# Antibody variants against a RidA family protein

The target is a RidA family protein from Actinomycetota.

Target sequence: MTGPAGDPGEVPPPVLRHASGGPWEDRFGYSRVVRSGPLAVTAGCTAVVDGMLRHPGDAAGQARVAFRTALAALAAVGITAERVVGSRMYVVDPADAEAVGDVHAEVFGDVRPAATMVVVAALLDPGMRVEVELTAWA

Starting antibody Fv, with each chain numbered sequentially: VH: QVQLVQSGAEVKKPGSSVKVSCKASGGSFTKSVIHWVRQAPGQGLEWIGRIFLQTGKTNYNQKFKGRATITADKSTSTAYMELSSLRSEDTAVYYCARNDIIEVGVLDYWGQGTLVTVSS VL: QIQLTQSPSSLSASVGDRVTITCSASSSVNDIYWYQQKPGKAPKAWIYETSNLESGVPSRFSGSGSGTDYTLTISSLQPEDFATYYCQQDNSYSSTFGGGTKVEIK

In silico complex, binder last:
């Protein structure tokens, strides 16, 4: 019996976890991204960077930061944007749907993942207009 | 690395139009936003507009009120800016510059500039 | 439309001086970007997202600010820092540049 590449013994496939250093990750016990074999799933990503909300009042700007964070997390576990198969967008104001959708088209127009956008009652901070999560298959 | 190469200098008469090209090489063309910025002699930078290359969406500085038209051709990796109804105050160096679609606001690559002179 | 006012429009300083350039927005902005331009050359990205130095930018440069008031500081001016510096804001609808600050070495 042989293990995975780089380990000659019998070893199950690793589950890779990557933390982004956010305060909620330690408190609530979650990772920014988890990869198991070909499957990777990001946590919800927002426009909060280093504890500061970027682009208050600007849903498109927030969506760009959120997707940047989610894509950087996937890259940390060896996955590029063209391998994204699912995207979810949580917005708090239906008037922002087209602005967020336009950003999704700019980022993923060639990739075309299965996408969901829904309006939610609130996100964790009152300035947050959008939260996103990605699913990828390597 | 991304390179932006612009068309050569032009001399135009008032009332005419000019179309400046910006050919991109390196990087992913469709993952870019191309901006057009001008600089009159001895003056500062003035934003004209931009095009999101994946979708063709554009935004314009209101000052140019339908005089500026920004387009792109994906097959040649080239963006264009056309300015109509030229006046002497449109004499400037016209730059194209780009940012990555994910990065907001930073123009990390600039073309060499195209001098457009409007004189009678 | 957001207007950016840079101050001063020009300054003259000696090598080793601390230089501060301000950029004031007509209403609150998310971030300010800074560009260095030398005569006859295209601008170069210098500081992104208010305080982050572009690759190759010397550590004597720094950026700070929030809301409407932003600064670029050179802690110890060097001869190669002769240039014009522009601030920029960019949002989902439009972009704006400040009027520029020309830095001259005495």
């Amino acid at each position: 019996m042989t293990g995975p590449a780089g380990d000659p013994g019998e070893v199950p496939p690793p589950v890779l976890r990557h933390a982004s250093g956010g305060p909620w990750e330690d408190r609530f016990g979650y990772s920014r991204v988890v990869r198991s074999g070909p499957l990777a799933v990001t946590a919800g990503c927002t426009a909060v960077v280093d504890g500061m909300l970027r682009h208050p009042g600007d849903a498109a700007g927030q969506a760009r930061v959120a997707f940047r964070t989610a894509l950087a997390a996937l890259a940390a576990v060896g996955i590029t944007a063209e391998r994204v198969v699912g995207s979810r967008m949580y917005v708090v104001d239906p008037a922002d749907a087209e602005a967020v959708g336009d950003v999704h088209a700019e980022v993923f127009g060639d990739v075309r993942p299965a996408a969901t956008m829904v309006v939610v009652a609130a996100l964790l901070d009152p300035g947050m207009r959008v939260e996103v999560e990605l699913t990828a298959w390597a | 690395q991304v390179q932006l190469v612009q068309s050569g200098a032009e001399v135009k008469k008032p009332g005419s139009s000019v179309k400046v090209s910006c050919k991109a090489s390196g990087g992913s063309f469709t993952k870019s936003v191309i901006h057009w910025v001008r600089q009159a002699p001895g003056q500062g930078l003035e934003w004209i507009g931009r095009i999101f290359l994946q979708t063709g969406k554009t935004n314009y500085n209101q000052k140019f009120k339908g005089r500026a038209t920004i387009t792109a051709d994906k097959s040649t990796s080239t963006a264009y800016m056309e300015l109509s109804s030229l006046r002497s105050e449109d004499t400037a160096v016209y730059y194209c510059a780009r940012n990555d679609i994910i990065e907001v606001g930073v123009l990390d690559y600039w073309g060499q500039g195209t001098l457009v002179t409007v004189s009678s | 439309q957001i207007q950016l006012t840079q101050s001063p429009s020009s300054l003259s300083a000696s090598v080793g001086d601390r230089v501060t350039i301000t950029c004031s927005a007509s209403s609150s902005v998310n971030d300010i970007y800074w560009y260095q331009q030398k005569p006859g050359k295209a601008p170069k990205a210098w500081i992104y997202e208010t305080s982050n130095l572009e690759s190759g930018v010397p550590s004597r440069f720094s950026g700070s600010g929030s809301g409407t008031d932003y600064t670029l500081t050179i802690s110890s001016l060097q001869p190669e820092d002769f240039a014009t510096y522009y601030c920029q804001q960019d949002n989902s609808y439009s972009s704006t540049f400040g009027g520029g600050t020309k830095v001259e070495i005495k």

All structures and binding effects described here are computed predictions, and none has been measured.

## Mutant 1

I'm tempted to drop heavy-chain T55→R/E103→Q from the panel. Would that mean missing a better predicted binder?

No, drop it; predicted binding declines sharply. In the starting design, T55 in CDR-H2 rests against target A105 and E106 and hydrogen-bonds to the latter, while E103 in CDR-H3 only grazes target R68. The mutant cannot be placed reliably on the target. Arginine may be too bulky for the threonine's spot, but neither mutation can be blamed alone.

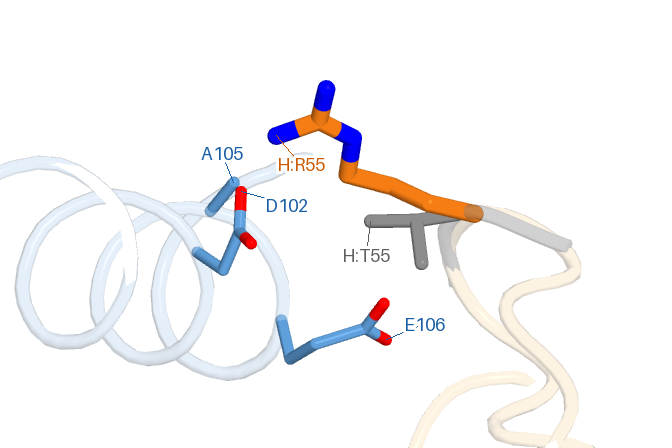
Heavy-chain T55→R near target D102, A105 and E106, with the old side chain gray, the new one orange and target residues blue. Only one of the repeated predictions is pictured each time, with dashes for its possible hydrogen bonds; only those that persist from model to model count as bonds in the text.

## Mutant 2

True or false: relative to the starting design, heavy-chain F52→K/T55→H is predicted to favor binding?

False; it is predicted to disfavor binding strongly. F52 in CDR-H2 lies against target R64 and E106, and its neighbor T55 also holds E106. With both replaced, no dependable bound structure emerges. Disturbing two contacts with the same target glutamate may be more than this loop tolerates.

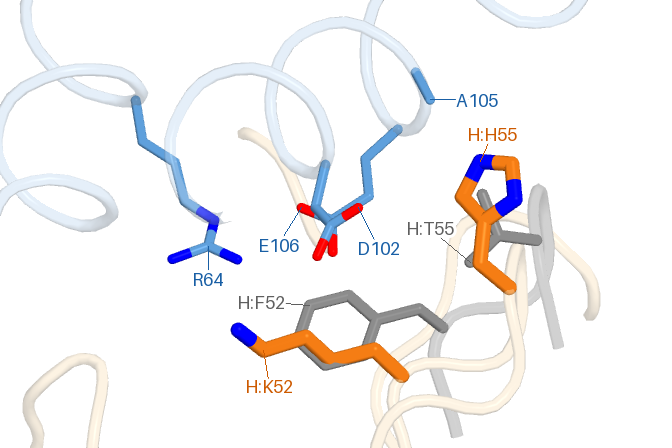
Heavy-chain F52→K/T55→H with target R64, D102, A105 and E106.

## Mutant 3

Is predicted binding better after heavy-chain I102→L, or not?

Better, yes. Isoleucine at this CDR-H3 position touches target L71 and V107. Leucine keeps V107, trades L71 for target R68, and hydrogen-bonds to R68 through its backbone. Next door, heavy-chain E103 gains a salt bridge to the same arginine. Leucine is similarly hydrophobic but branches farther from the backbone, which plausibly lets the loop settle against the target helix. I102→L is carried forward.

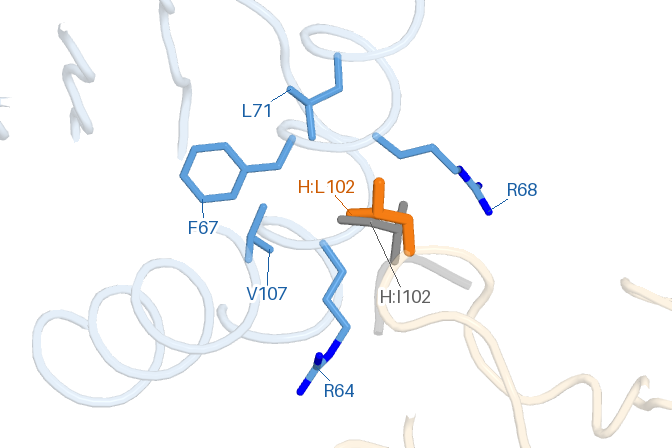
Heavy-chain I102→L among target R64, F67, R68, L71 and V107.

## Mutant 4

What would you expect heavy-chain F52→Y/Q54→F to do to the strength of binding, if anything?

Probably strengthen it. Tyrosine preserves the aromatic packing against target R64 and E106 and adds a hydroxyl suited to these polar surroundings. Also in CDR-H2, Q54 touches target E106 and G109 and hydrogen-bonds to D110, whereas phenylalanine gives up that bond and lies against A105 and G109. The contacts do not reveal which mutation brings the gain. Both enter the best design so far.

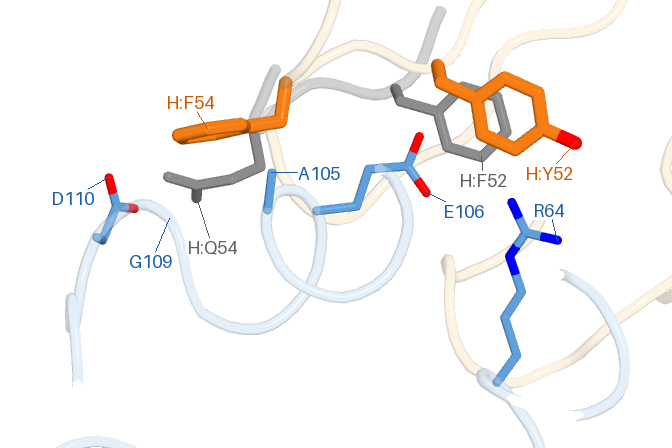
Heavy-chain F52→Y/Q54→F with target R64, A105, E106, G109 and D110.

## Mutant 5

Does the light-chain D31→K mutant lose predicted affinity for the target?

Yes, a great deal of predicted affinity is lost. D31 in CDR-L1 forms a salt bridge with R54 in a target loop, and with lysine there the complex can no longer be modelled with confidence. The likely cause is the charge reversal, which removes an attraction and sets one positive side chain opposite another. D31 stays.

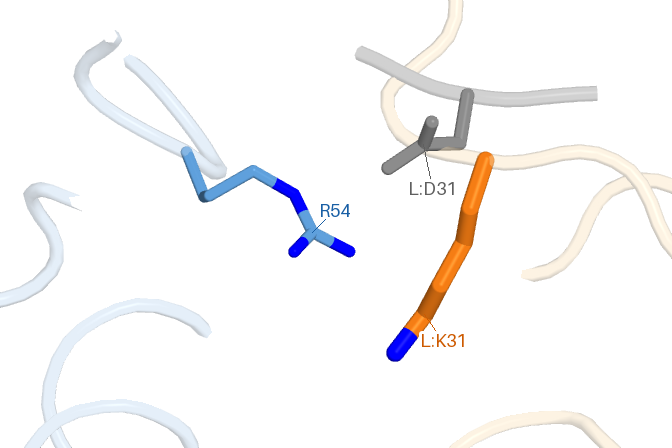
Light-chain D31→K beside target R54.

## Mutant 6

Is the heavy-chain Y52→R mutant predicted to be a poorer binder than the best design so far?

No, it is predicted to be roughly equivalent. Tyrosine contacts both target R64 and E106. Arginine still lies against E106 and adds a salt bridge to it, but also brings a positive charge close to R64. Elsewhere, heavy-chain T55 loses its packing with target E106, and light-chain S92 its hydrogen bond to the target G61 backbone. Gains and losses appear to cancel, and Y52 is kept.

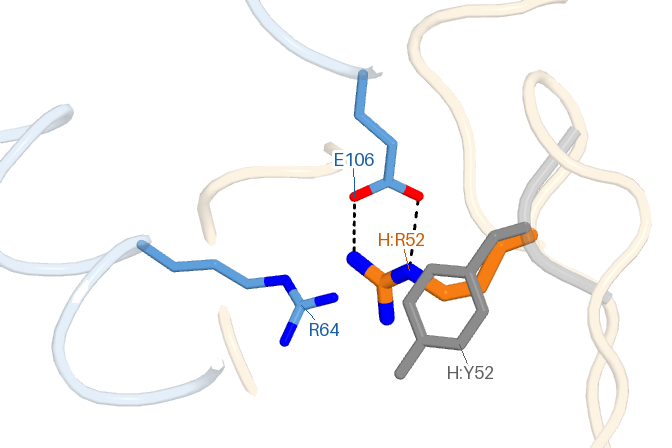
Heavy-chain Y52→R with target R64 and E106.

## Mutant 7

Suppose I drop light-chain Y33→V from the panel. Would I miss a better predicted binder?

No, it is expected to bind about the same. Neither tyrosine nor valine at this CDR-L1 position makes a consistent contact with the target, which probably explains why removing the ring matters so little. Y33 remains.

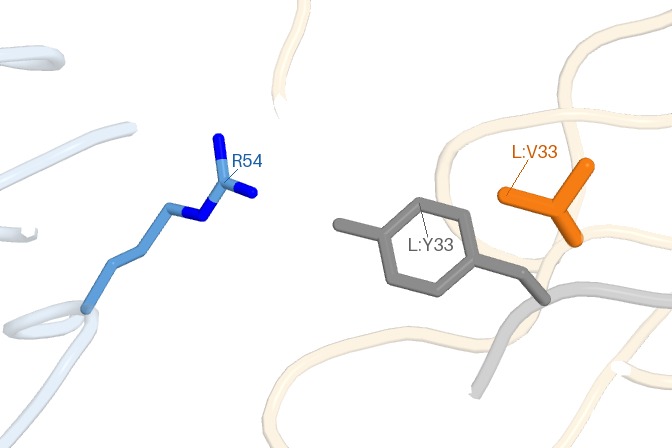
Light-chain Y33→V shown with target R54.

## Mutant 8

True or false: relative to the best design so far, heavy-chain V104→A/light-chain S92→Y is predicted to favor binding?

False; it is predicted to disfavor binding. V104 in CDR-H3 sits against target H55 and R64, which the shorter alanine scarcely reaches. S92 in CDR-L3 hydrogen-bonds to target D58 and the G61 backbone. Tyrosine instead extends to target A60, A99 and D102, hydrogen-bonding to the last.

Heavy-chain Y52 and F54 also lose contact with target R64 and A105, respectively, and light-chain N30 loses its bond to the target H55 backbone. The new contacts seem not to repay this wider loosening, and the pair is left out.

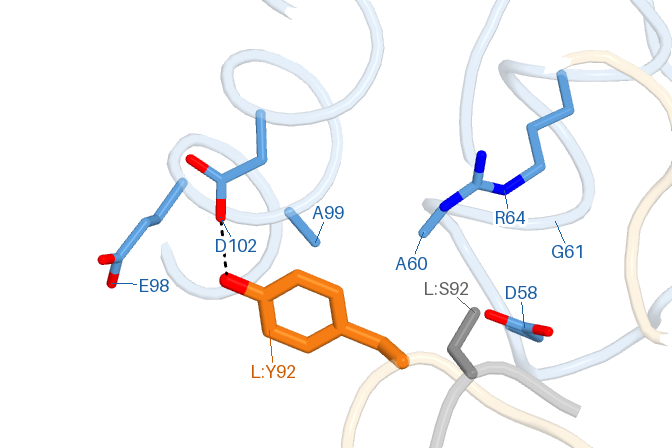
Light-chain S92→Y with target D58, A60, G61, A99 and D102.

## Mutant 9

Is modelled binding better after light-chain N30→I/S92→T, or not?

Not better; it is predicted to be worse. N30 in CDR-L1 touches target H55 and hydrogen-bonds to its backbone. Isoleucine contacts target R54 and H55, but its side chain cannot make that bond. Threonine at 92 keeps a hydrogen bond to target D58, while the bond from its own backbone to D58 and the one to G61 disappear. Heavy-chain T55 also stops packing against target E106. The thinner hydrogen bonding may explain the decline, and neither mutation is kept.

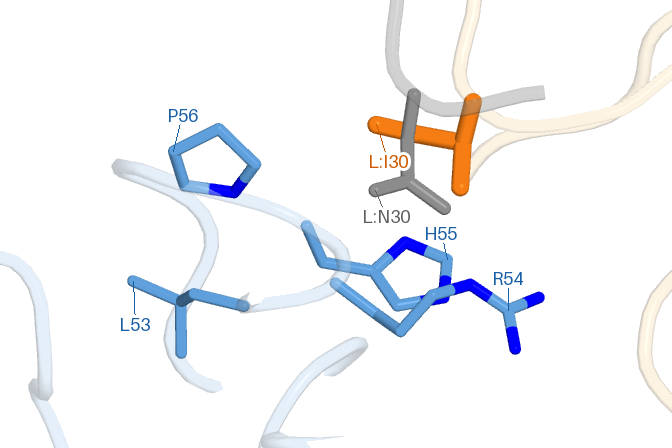
Light-chain N30→I beside target L53, R54, H55 and P56.

## Mutant 10

What, if anything, would you expect heavy-chain F54→V/light-chain N30→R to do to binding strength?

Probably weaken it severely. Before the change, F54 covers target A105 and G109, and N30 holds target H55. The mutant yields no trustworthy bound arrangement. Valine may offer too little surface, and arginine may be repelled by nearby target R54, but these possibilities cannot be separated. The best design so far stands.

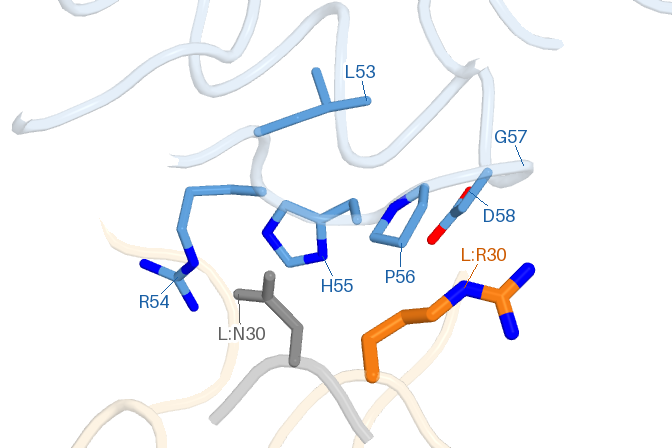
Light-chain N30→R alongside the target stretch from L53 to D58.

## Mutant 11

Does the heavy-chain V33→A/F54→Q mutant lose predicted affinity for the target?

No, it gains predicted affinity. Returning to glutamine at 54 exchanges contact with target A105 for E106, keeps G109 and restores the hydrogen bond to D110. Position 33 in CDR-H1 has no lasting target contact as valine or alanine, so any effect there is presumably indirect.

Heavy-chain K57 and L102 gain packing against target D102 and L71, respectively, while light-chain N30 and S92 lose their bonds to the target backbone at H55 and G61. Neither mutation can take sole credit, and both are carried forward.

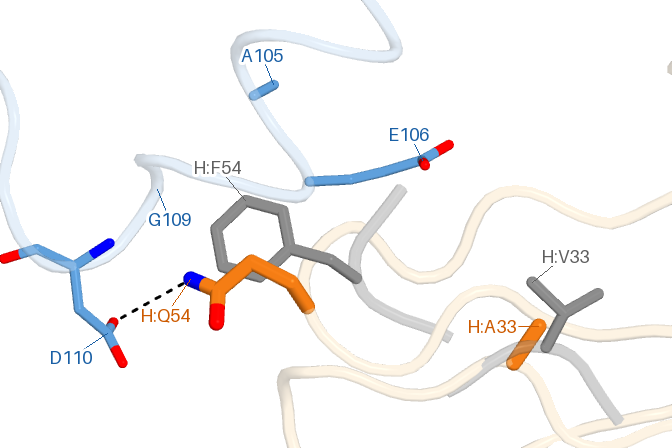
Heavy-chain V33→A/F54→Q with target A105, E106, G109 and D110.

## Mutant 12

Is the heavy-chain Q54→R/E103→D mutant predicted to be a poorer binder than the best design so far?

Yes, a poorer predicted binder. The local contacts do not explain it: arginine keeps the packing with target E106 and G109, forms a salt bridge with D110 and hydrogen-bonds to the E106 backbone, while aspartate retains the salt bridge to target R68. The cost may lie elsewhere, since heavy-chain K31 loses its bond to the target V107 backbone and heavy-chain L102 parts from target L71. The pair is set aside.

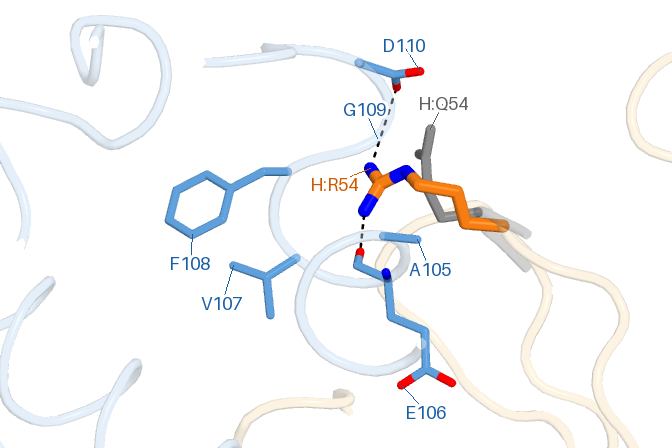
Heavy-chain Q54→R beside the target stretch from A105 to D110.

## Mutant 13

If I leave light-chain N30→Y/E49→D off the panel, do I miss a better predicted binder?

No, leave it off; predicted binding falls steeply. E49 in CDR-L2 forms salt bridges with both target R54 and R68, but the shorter aspartate reaches only R54. Tyrosine at 30 leaves target H55 for M52, R54 and P56. Light-chain S92 regains its bond to the target G61 backbone, while heavy-chain L102 loses target L71. Breaking the link between the two arginines is a plausible cause, though the bulky tyrosine may contribute as well.

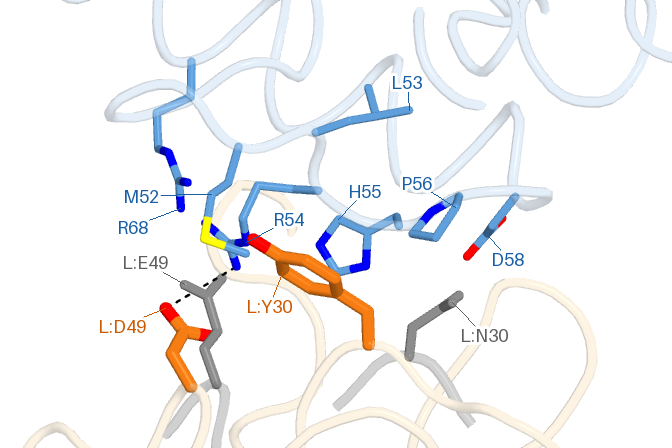
Light-chain N30→Y/E49→D with target M52, R54, H55, P56 and R68.

## Mutant 14

True or false: relative to the best design so far, light-chain N30→E/N91→D is expected to favor binding?

False; it is expected to disfavor binding. N30 now touches only target H55, and glutamate adds a bond to that residue's backbone, plus packing and a salt bridge with target R54. Position 91 in CDR-L3 merely brushes target D58 before and after. Added negative charge near D58 might outweigh the gains, as might the lost contact between heavy-chain L102 and target L71, but the cause is unclear. Both asparagines stay.

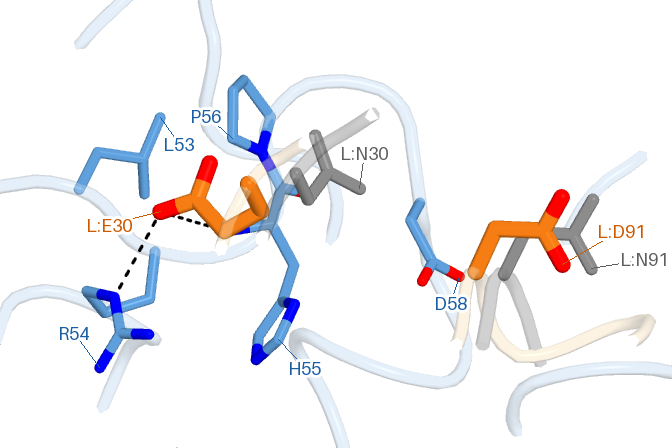
Light-chain N30→E/N91→D with target R54, H55, P56 and D58.

## Mutant 15

Is computed binding better after heavy-chain Q54→I, or not?

No, it is computed to be worse. Isoleucine keeps only the contact with target G109, giving up E106 and the hydrogen bond to D110. Heavy-chain K31 also loses its bond to the target V107 backbone. This single mutation suggests that glutamine's reach and polar tip suit the site better than a short, branched hydrophobic side chain. Q54 is retained.

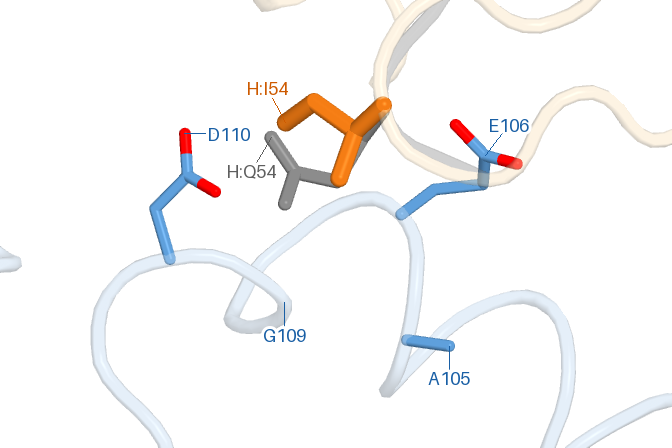
Heavy-chain Q54→I with target A105, E106, G109 and D110.

## The resulting design

The best design overall is mutant 11, which is predicted to bind far better than the start and has a confidently modelled interface. It carries heavy-chain V33→A/F52→Y/I102→L, with heavy-chain position 54 back at glutamine and the light chain unchanged.

Final sequence: VH: QVQLVQSGAEVKKPGSSVKVSCKASGGSFTKSAIHWVRQAPGQGLEWIGRIYLQTGKTNYNQKFKGRATITADKSTSTAYMELSSLRSEDTAVYYCARNDILEVGVLDYWGQGTLVTVSS VL: QIQLTQSPSSLSASVGDRVTITCSASSSVNDIYWYQQKPGKAPKAWIYETSNLESGVPSRFSGSGSGTDYTLTISSLQPEDFATYYCQQDNSYSSTFGGGTKVEIK

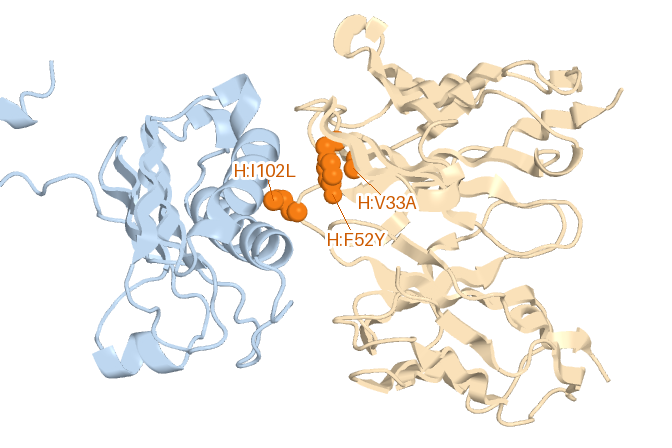
The whole final complex, with the target pale blue, the binder pale orange and side chains that differ from the start as orange spheres.

## What does this target want from a binder?

Along the target helix bearing R64 and R68, the predictions favor hydrophobic packing combined with polar partners for the arginines. In the final model, heavy-chain L102 lies against target F67, R68 and L71 and hydrogen-bonds to R68 through its backbone, while heavy-chain E103 supplies a salt bridge. Heavy-chain Y52 and the I101 backbone hydrogen-bond to target R64, and both residues touch target E106. Arginine is tolerated at heavy-chain 52 but brings no predicted gain.

On the acidic helix from target D102 to D110, the predictions favor polar heavy-chain residues: glutamine at 54 for D110, a compact threonine at 55, lysine at 57 for D102 and lysine at 31 for the V107 backbone. On the light chain, they favor an acid at 31 for target R54, a glutamate at 49 long enough to span target R54 and R68, and small polar residues at 30 and 92 for target H55 and D58. Heavy-chain V104 adds hydrophobic contact with target H55.

The clearest things to avoid are lysine at light-chain 31 and isoleucine at heavy-chain 54, each unfavorable alone. Larger residues at heavy-chain 55 or light-chain 30 and 92, and shorter ones at light-chain 49 or heavy-chain 104, also fare poorly, though only in paired mutations. An added salt bridge is not enough to improve predicted binding in these mutants when contacts elsewhere are lost.